A phenylalanine on one helix marks the site in this DUF3303 domain-containing protein from Actinomycetes. Around it lie a tyrosine, a glutamate and adjacent alanines, and the helix runs on into a loop. The binder is a 64-residue minibinder. All structures and binding effects here are computed rather than measured, and may be mistaken.

Target sequence: MPLFMVIEHYVHGARVVYERFAAQGRMLPDGVSFIDSWIVDEPEPRTCYQLMRAPDREALDLWISRWSDVMDVECFPVIDSATAQSRRSPASAGDA

Starting binder: QFFDERFLSPAAKEFLEAAREVIKKKGMTAKEYVEMYKANEDQYKGFVKADEAEAVLQILLEEQ

Co-folded model of the target and the binder:
């Protein structure tokens, strides 16, 4: 199942995001899952990098639409390093 | 357990304040909020660390 990196910009502040989260959770639609996230280390939380799994971009866009009023979102597909390595012919070991 | 709040991480403090607002605005009890949270942990994953989430939930129960 495809992985996506989602970049969340808290352009209206983090508080409105955290209150919605506390009230309703992440509001993941069926087939969309949260894997992990990282906040840019600043005095105020402004930018979150979030790894998500979804069947396709359309399913992920449904999730994004539940949040796009309180944050700006960028999104692109990603693969893990092992997958990137396996697409290389022959000699494994990920010695790159 | 008032001083647990003082020692919460910034993320856990934000969760505590956000949860207090939810409880107030929706007219819930702390017990109802905690039950909802625990029934939906997959939707709350990654908000705070599990031990910090538990501390926040206990603070909510004790103050209600």
């Amino acid at each position: 199942m495809p992985l996506f990196m989602v970049i969340e910009h808290y352009v209206h502040g983090a508080r409105v995001v955290y209150e919605r989260f506390a009230a309703q959770g992440r509001m993941l639609p069926d087939g969309v899952s949260f894997i992990d996230s990282w906040i840019v280390d600043e005095p105020e939380p402004r930018t979150c990098y979030q790894l998500m799994r979804a069947p396709d971009r359309e399913a992920l866009d449904l999730w994004i639409s539940r949040w796009s009023d309180v944050m700006d979102v960028e999104c692109f597909p990603v693969i893990d390093s092992a997958t990137a390595q396996s697409r290389r012919s022959p000699a494994s070991a990920g010695d790159a | 357990q008032f001083f647990d709040e003082r020692f919460l991480s910034p993320a856990a403090k934000e969760f505590l304040e956000a949860a207090r607002e939810v409880i107030k605005k929706k007219g819930m009890t702390a017990k109802e909020y905690v039950e909802m949270y625990k029934a939906n942990e997959d939707q709350y994953k990654g908000f705070v660390k599990a031990d910090e989430a538990e501390a926040v939930l206990q603070i909510l129960l004790e103050e209600q």

Each design applies its swaps to the current lead, initially the starting binder, and is compared with it.

## Design 1: Q43F + G46Q

In the binder's loop, Gln43 pairs backbones with target Arg26, hydrogen-bonds to the backbone of Met27 and Leu28, and rests against Leu28. Binder Gly46 only grazes the target. Q43F + G46Q is predicted to weaken binding greatly, and no reliable bound arrangement emerges. Phenylalanine cannot make side-chain hydrogen bonds, and replacing glycine may strain the loop.

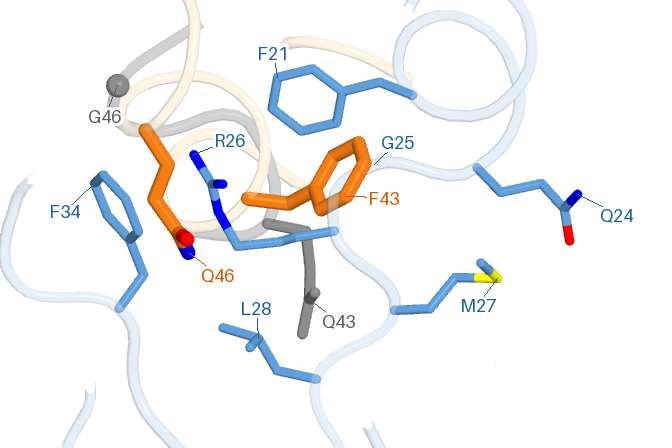
Q43F + G46Q overlaid on the earlier pose near target Arg26, Met27 and Leu28, with old side chains gray, new ones orange and target residues blue. In every panel, a dashed line is a polar contact in that particular model; the text counts only contacts that most of the models share.

## Design 2: K45L + F47M

The backbone of binder Lys45 hydrogen-bonds to target Arg26, while binder Phe47 lies against target Tyr18 and Phe21. The calculation disfavors K45L + F47M. Leu45 keeps the bond and reaches target Phe34, and Met47 meets the same rings as before. Flexible methionine may suit this aromatic patch less well than a flat ring.

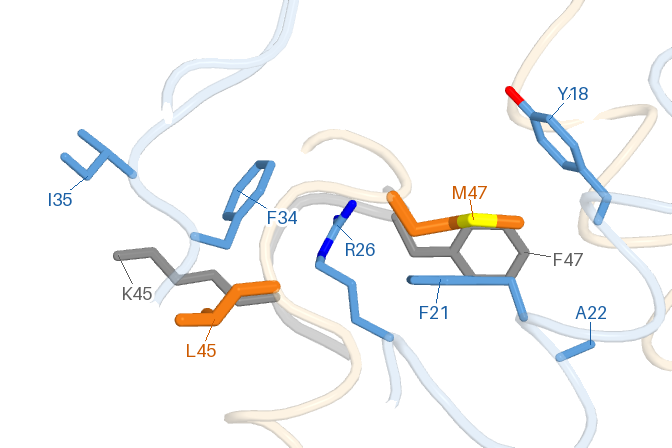
K45L + F47M with target Tyr18, Phe21, Arg26 and Phe34.

## Design 3: V22L + Y33M

Val22, on the binder's first helix, contacts target Ala22 and Ala23. Tyr33, on its second, touches target Ala22 and hydrogen-bonds to its backbone. V22L + Y33M is strongly disfavored by the calculation, which finds no dependable pose. Methionine lacks the side-chain donor, and leucine may crowd the alanines.

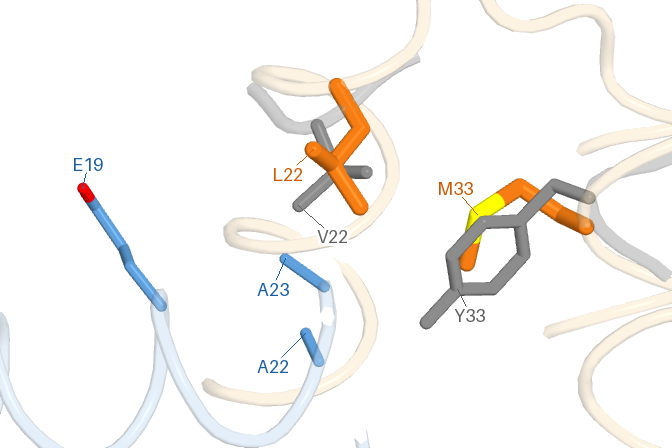
V22L + Y33M overlaid on the earlier pose beside target Glu19, Ala22 and Ala23.

## Design 4: V22M + Y33I

V22M + Y33I replaces the same binder residues facing target Ala22 and Ala23. Predicted binding weakens sharply, and the binder's placement is again uncertain. Both attempts lengthen residue 22 and remove the ring and donor at 33, so their effects cannot be separated.

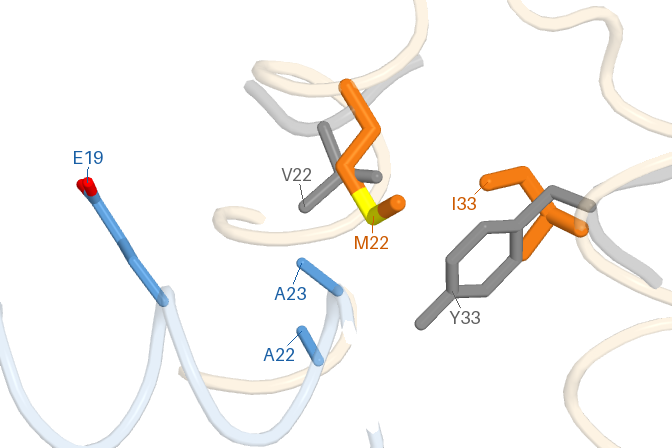
V22M + Y33I overlaid on the earlier pose near target Glu19, Ala22 and Ala23.

## Design 5: A18M + K25L

On the binder's first helix, Ala18 sits against target Glu19 and Lys25 forms a salt bridge with it. A18M + K25L is predicted to weaken binding substantially. Met18 still touches the glutamate, but Leu25 has no lasting target contact. Surrounding a carboxylate with hydrocarbon while removing its counter-charge is probably costly.

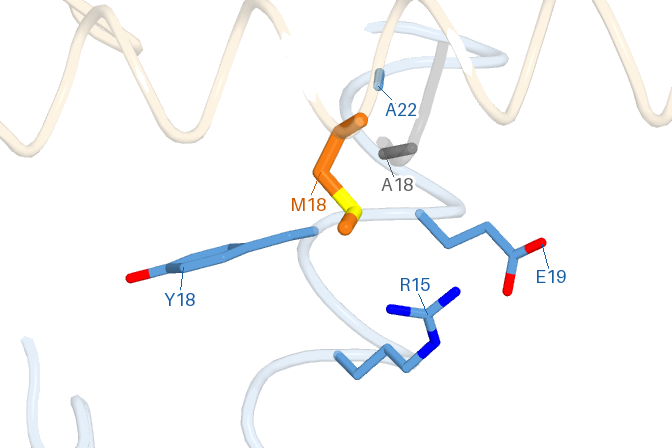
A18M with target Arg15, Tyr18, Glu19 and Ala22.

## Design 6: A19V + E21N

Binder Ala19 only brushes target Ala22, and binder Glu21 only brushes target Glu19. The calculation favors A19V + E21N, which becomes the current lead. Asn21 hydrogen-bonds to target Glu19, Val19 remains peripheral, and binder Phe15 gains contact with target Phe21. Trading a like charge for a donor is a plausible cause, though valine may contribute.

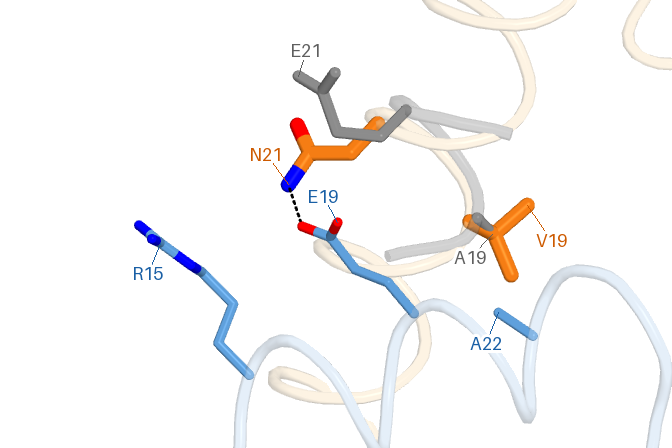
A19V + E21N near target Arg15, Glu19 and Ala22.

## Design 7: M36Y + Q43K

Met36, on the binder's second helix, skims target Ala22 and Ala23, while binder Gln43 engages target Arg26 through Leu28. M36Y + Q43K is predicted to weaken binding. Tyr36 hardly reaches the target, and Lys43 retains only the backbone pairing with target Arg26. Lysine apparently cannot reproduce the amide's fit. Binder Val22 and Tyr44 also lose contacts.

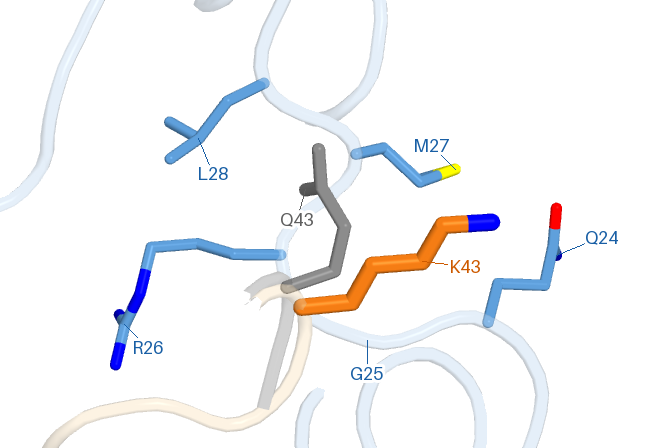
Q43K beside target Arg26, Met27 and Leu28.

## Design 8: E14N + A18G

In the binder's first helix, Glu14 leans on target Tyr18 and Ala18 on target Glu19. E14N + A18G is heavily disfavored by the calculation. Asn14 still meets the tyrosine, but Gly18 scarcely touches anything. Losing the methyl group may leave a gap, and glycine tends to destabilize helices.

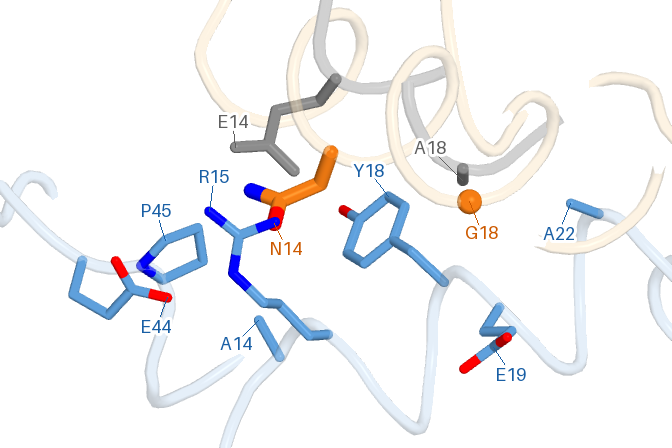
E14N + A18G with target Arg15, Tyr18, Glu19 and Ala22.

## Design 9: E14V + Y44W

Binder Glu14 contacts target Tyr18. Binder loop residue Tyr44 covers target Phe21, Ala22 and Gly25, hydrogen-bonding to the backbone of the latter two. With E14V + Y44W, predicted binding weakens. Val14 keeps its contact, while Trp44 bonds to the backbone of target Phe21 and Ala22 and shifts its packing from Ala22 to Gln24. The larger ring may fit the helix end less well, or the lost charge at 14 may matter.

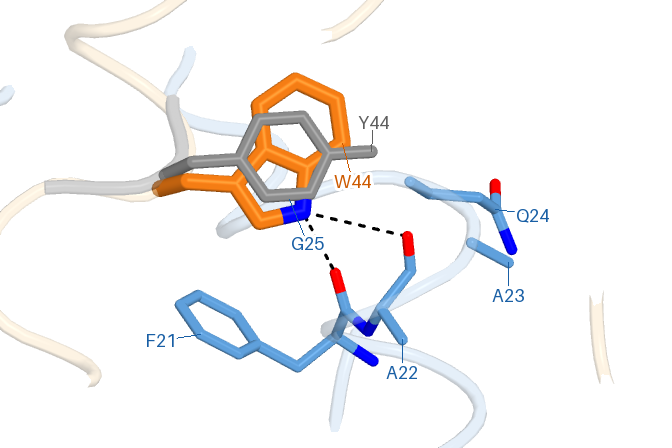
Y44W against target Phe21, Ala22, Gln24 and Gly25.

## Design 10: A18Y + F47L

Binder Ala18 abuts target Glu19, and binder Phe47 spans target Tyr18 and Phe21. The calculation disfavors A18Y + F47L. The new tyrosine touches target Arg15, Tyr18 and Glu19, but binder Asn21 and Lys25 lose their bonds to that glutamate, suggesting that its bulk displaces them. Leu47 reaches only target Phe21, which binder Phe15 no longer contacts.

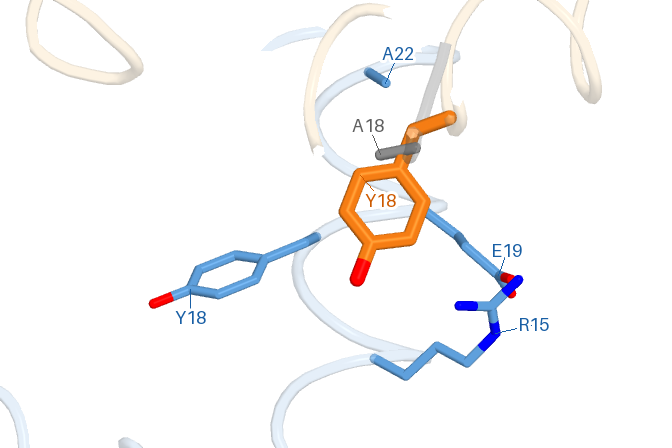
A18Y among target Arg15, Tyr18, Glu19 and Ala22.

## Design 11: Q43A + F47Y

Binder Gln43 holds the target loop from Arg26 to Leu28, and binder Phe47 rests on target Tyr18 and Phe21. Q43A + F47Y is predicted to weaken binding. Ala43 keeps just the backbone pairing. Tyr47 adds contact with target Arg26, and binder Glu14 gains a salt bridge to target Arg15. These gains seemingly fail to replace the glutamine, although the added hydroxyl could carry its own cost.

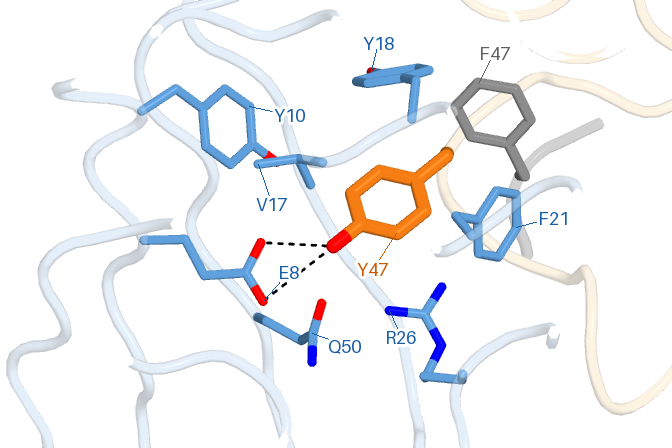
F47Y with target Tyr10, Tyr18, Phe21 and Arg26.

## Design 12: N21E + Q43N

Binder Asn21 hydrogen-bonds to target Glu19, and binder Gln43 extends to target Met27 and Leu28. N21E + Q43N is disfavored by the calculation. Glu21 loses that bond and restores a like charge. Asn43 engages target Gln24, Gly25 and Arg26 instead, apparently too short to reach as far as glutamine.

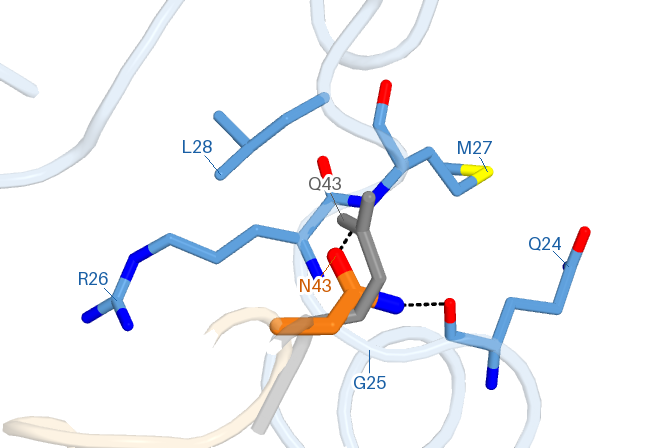
Q43N along the target from Gln24 to Leu28.

## Design 13: E14D + K45Q

Binder Glu14 touches target Tyr18, and binder Lys45 bonds through its backbone to target Arg26. E14D + K45Q is predicted to strengthen binding and becomes the current lead. Both interactions persist, while binder Gln43 loses its packing against target Met27. The contacts do not explain the gain.

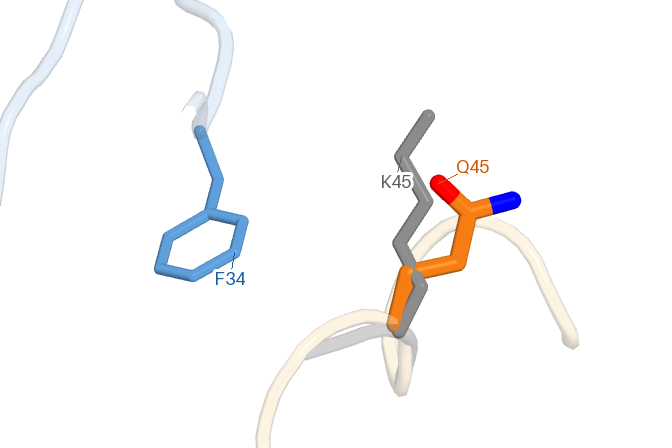
K45Q beside target Phe34.

## Design 14: F15I + Y33W

Phe15, on the binder's first helix, contacts target Phe21 and Ala22. Binder Tyr33 lies against target Ala22 and bonds to its backbone. The calculation favors F15I + Y33W, making it the current lead. Ile15 contacts target Tyr18, and binder Phe47 shifts from that tyrosine toward target Ala22. Trp33 preserves the backbone bond, presumably through its ring NH, which the methionine and isoleucine tried earlier lack. Either swap could account for the gain.

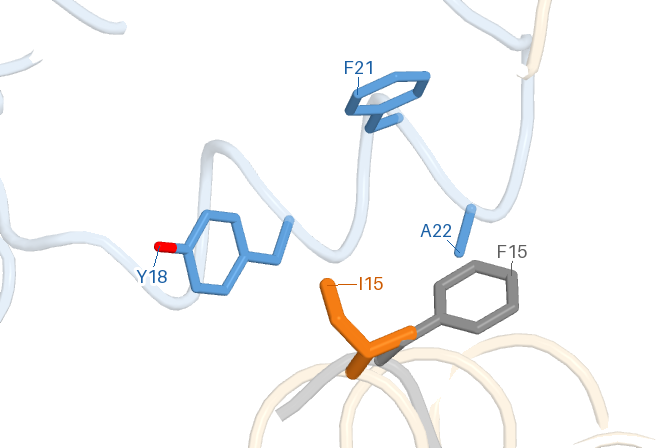
F15I with target Tyr18, Phe21 and Ala22.

## Design 15: D14E + Q45K

Binder Asp14 rests on target Tyr18, while binder Gln45 bonds to target Arg26 and touches Phe34. D14E + Q45K, which undoes design 13, leaves predicted binding about the same, and the current lead stays. Glu14 gains a salt bridge to target Arg15, but binder Lys25 loses its bridge to target Glu19. These may offset each other, and design 13's advantage seems to depend on context.

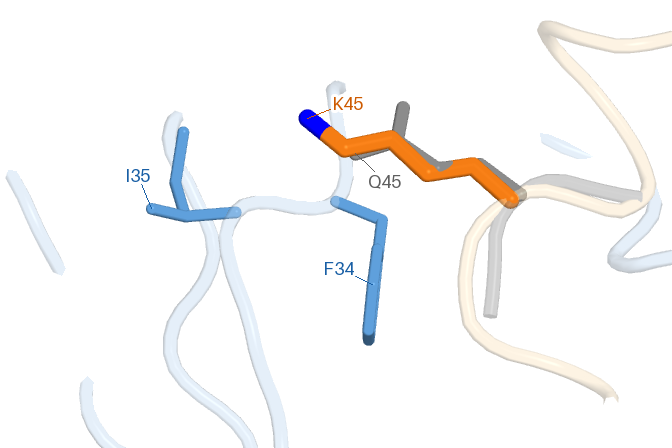
Q45K near target Phe34 and Ile35.

## Design 16: V19I + F47K

Binder Val19 is at the fringe of target Ala22, and binder Phe47 covers target Phe21 and Ala22. V19I + F47K brings a large predicted weakening of binding. Ile19 stays peripheral. Lys47 still touches target Phe21 but puts a positive charge near target Arg26, so repulsion and the missing ring are likely causes.

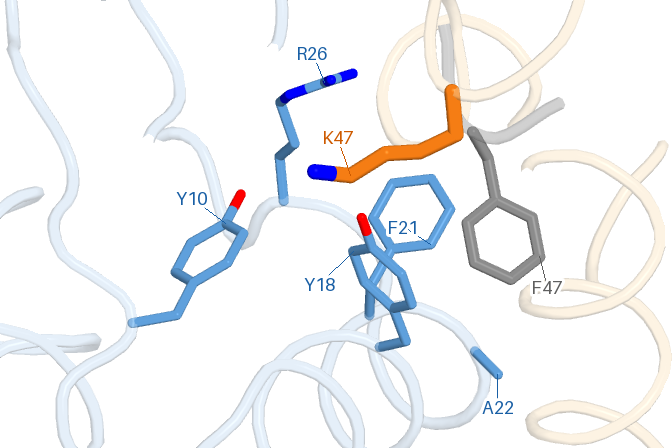
F47K with target Tyr18, Phe21, Ala22 and Arg26.

## Design 17: A18W + Q45F

Binder Ala18 nestles against target Tyr18 and Glu19, and binder Gln45 contacts target Arg26 and Phe34. A18W + Q45F is disfavored by the calculation. Phe45 keeps those contacts. Trp18 adds target Arg15, but binder Asp14 and Ile15 come off target Tyr18, and binder Asn21 stops packing against target Glu19. The bulky ring probably props the helices apart.

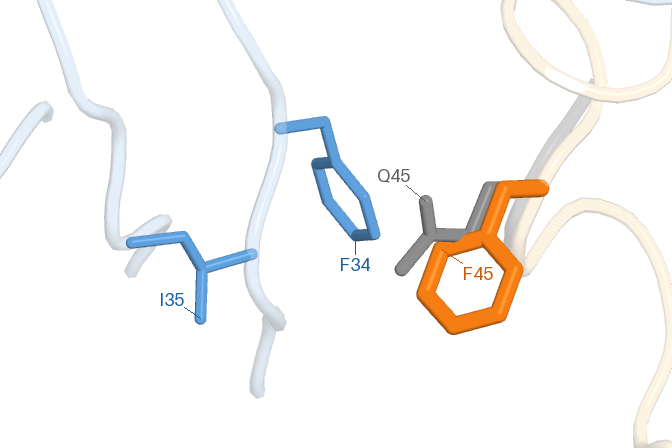
Q45F next to target Phe34 and Ile35.

## The resulting binder

The best overall is design 14, carrying E14D + F15I + A19V + E21N + Y33W + K45Q. It is predicted to bind far more strongly than the starting binder, with a confidently modelled interface.

Final binder: QFFDERFLSPAAKDILEAVRNVIKKKGMTAKEWVEMYKANEDQYQGFVKADEAEAVLQILLEEQ

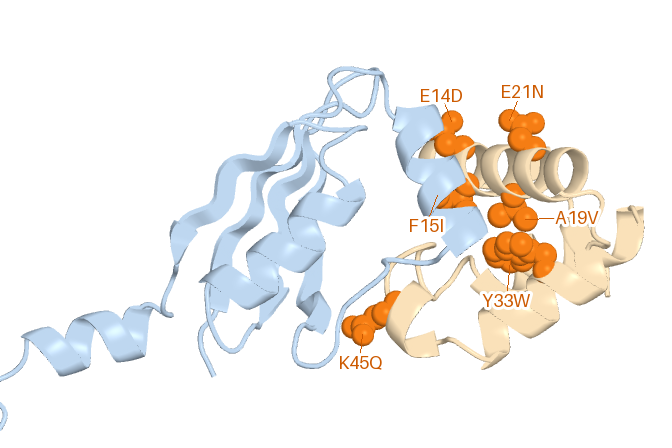
The final complex, with the target pale blue, the binder pale orange and side chains that differ from the start as orange spheres.

## What the target wants

Because swaps came in pairs, each positional preference is an inference. Along the binder's first helix, the predictions favor an acidic residue at 14 and isoleucine at 15 against target Tyr18, alanine at 18, and compact valine at 22. Target Glu19 appears best served by a neutral donor at binder position 21 and lysine at 25. At 33, they favor an aromatic donor, tryptophan or tyrosine, that reaches the backbone of target Ala22.

In the binder's loop, the predictions favor Gln43 for the backbone of target Met27 and Leu28, Tyr44 for the end of the target helix, and Phe47 against target Phe21. Position 45 bonds through its backbone and accepts glutamine or lysine.

The calculations argue against glycine or bulk at binder position 18, an acid at 21, and losing the charge at 25 or the ring and donor at 33. They also disfavor every tested replacement of Gln43 or Phe47, with lysine at 47, beside target Arg26, especially worth avoiding.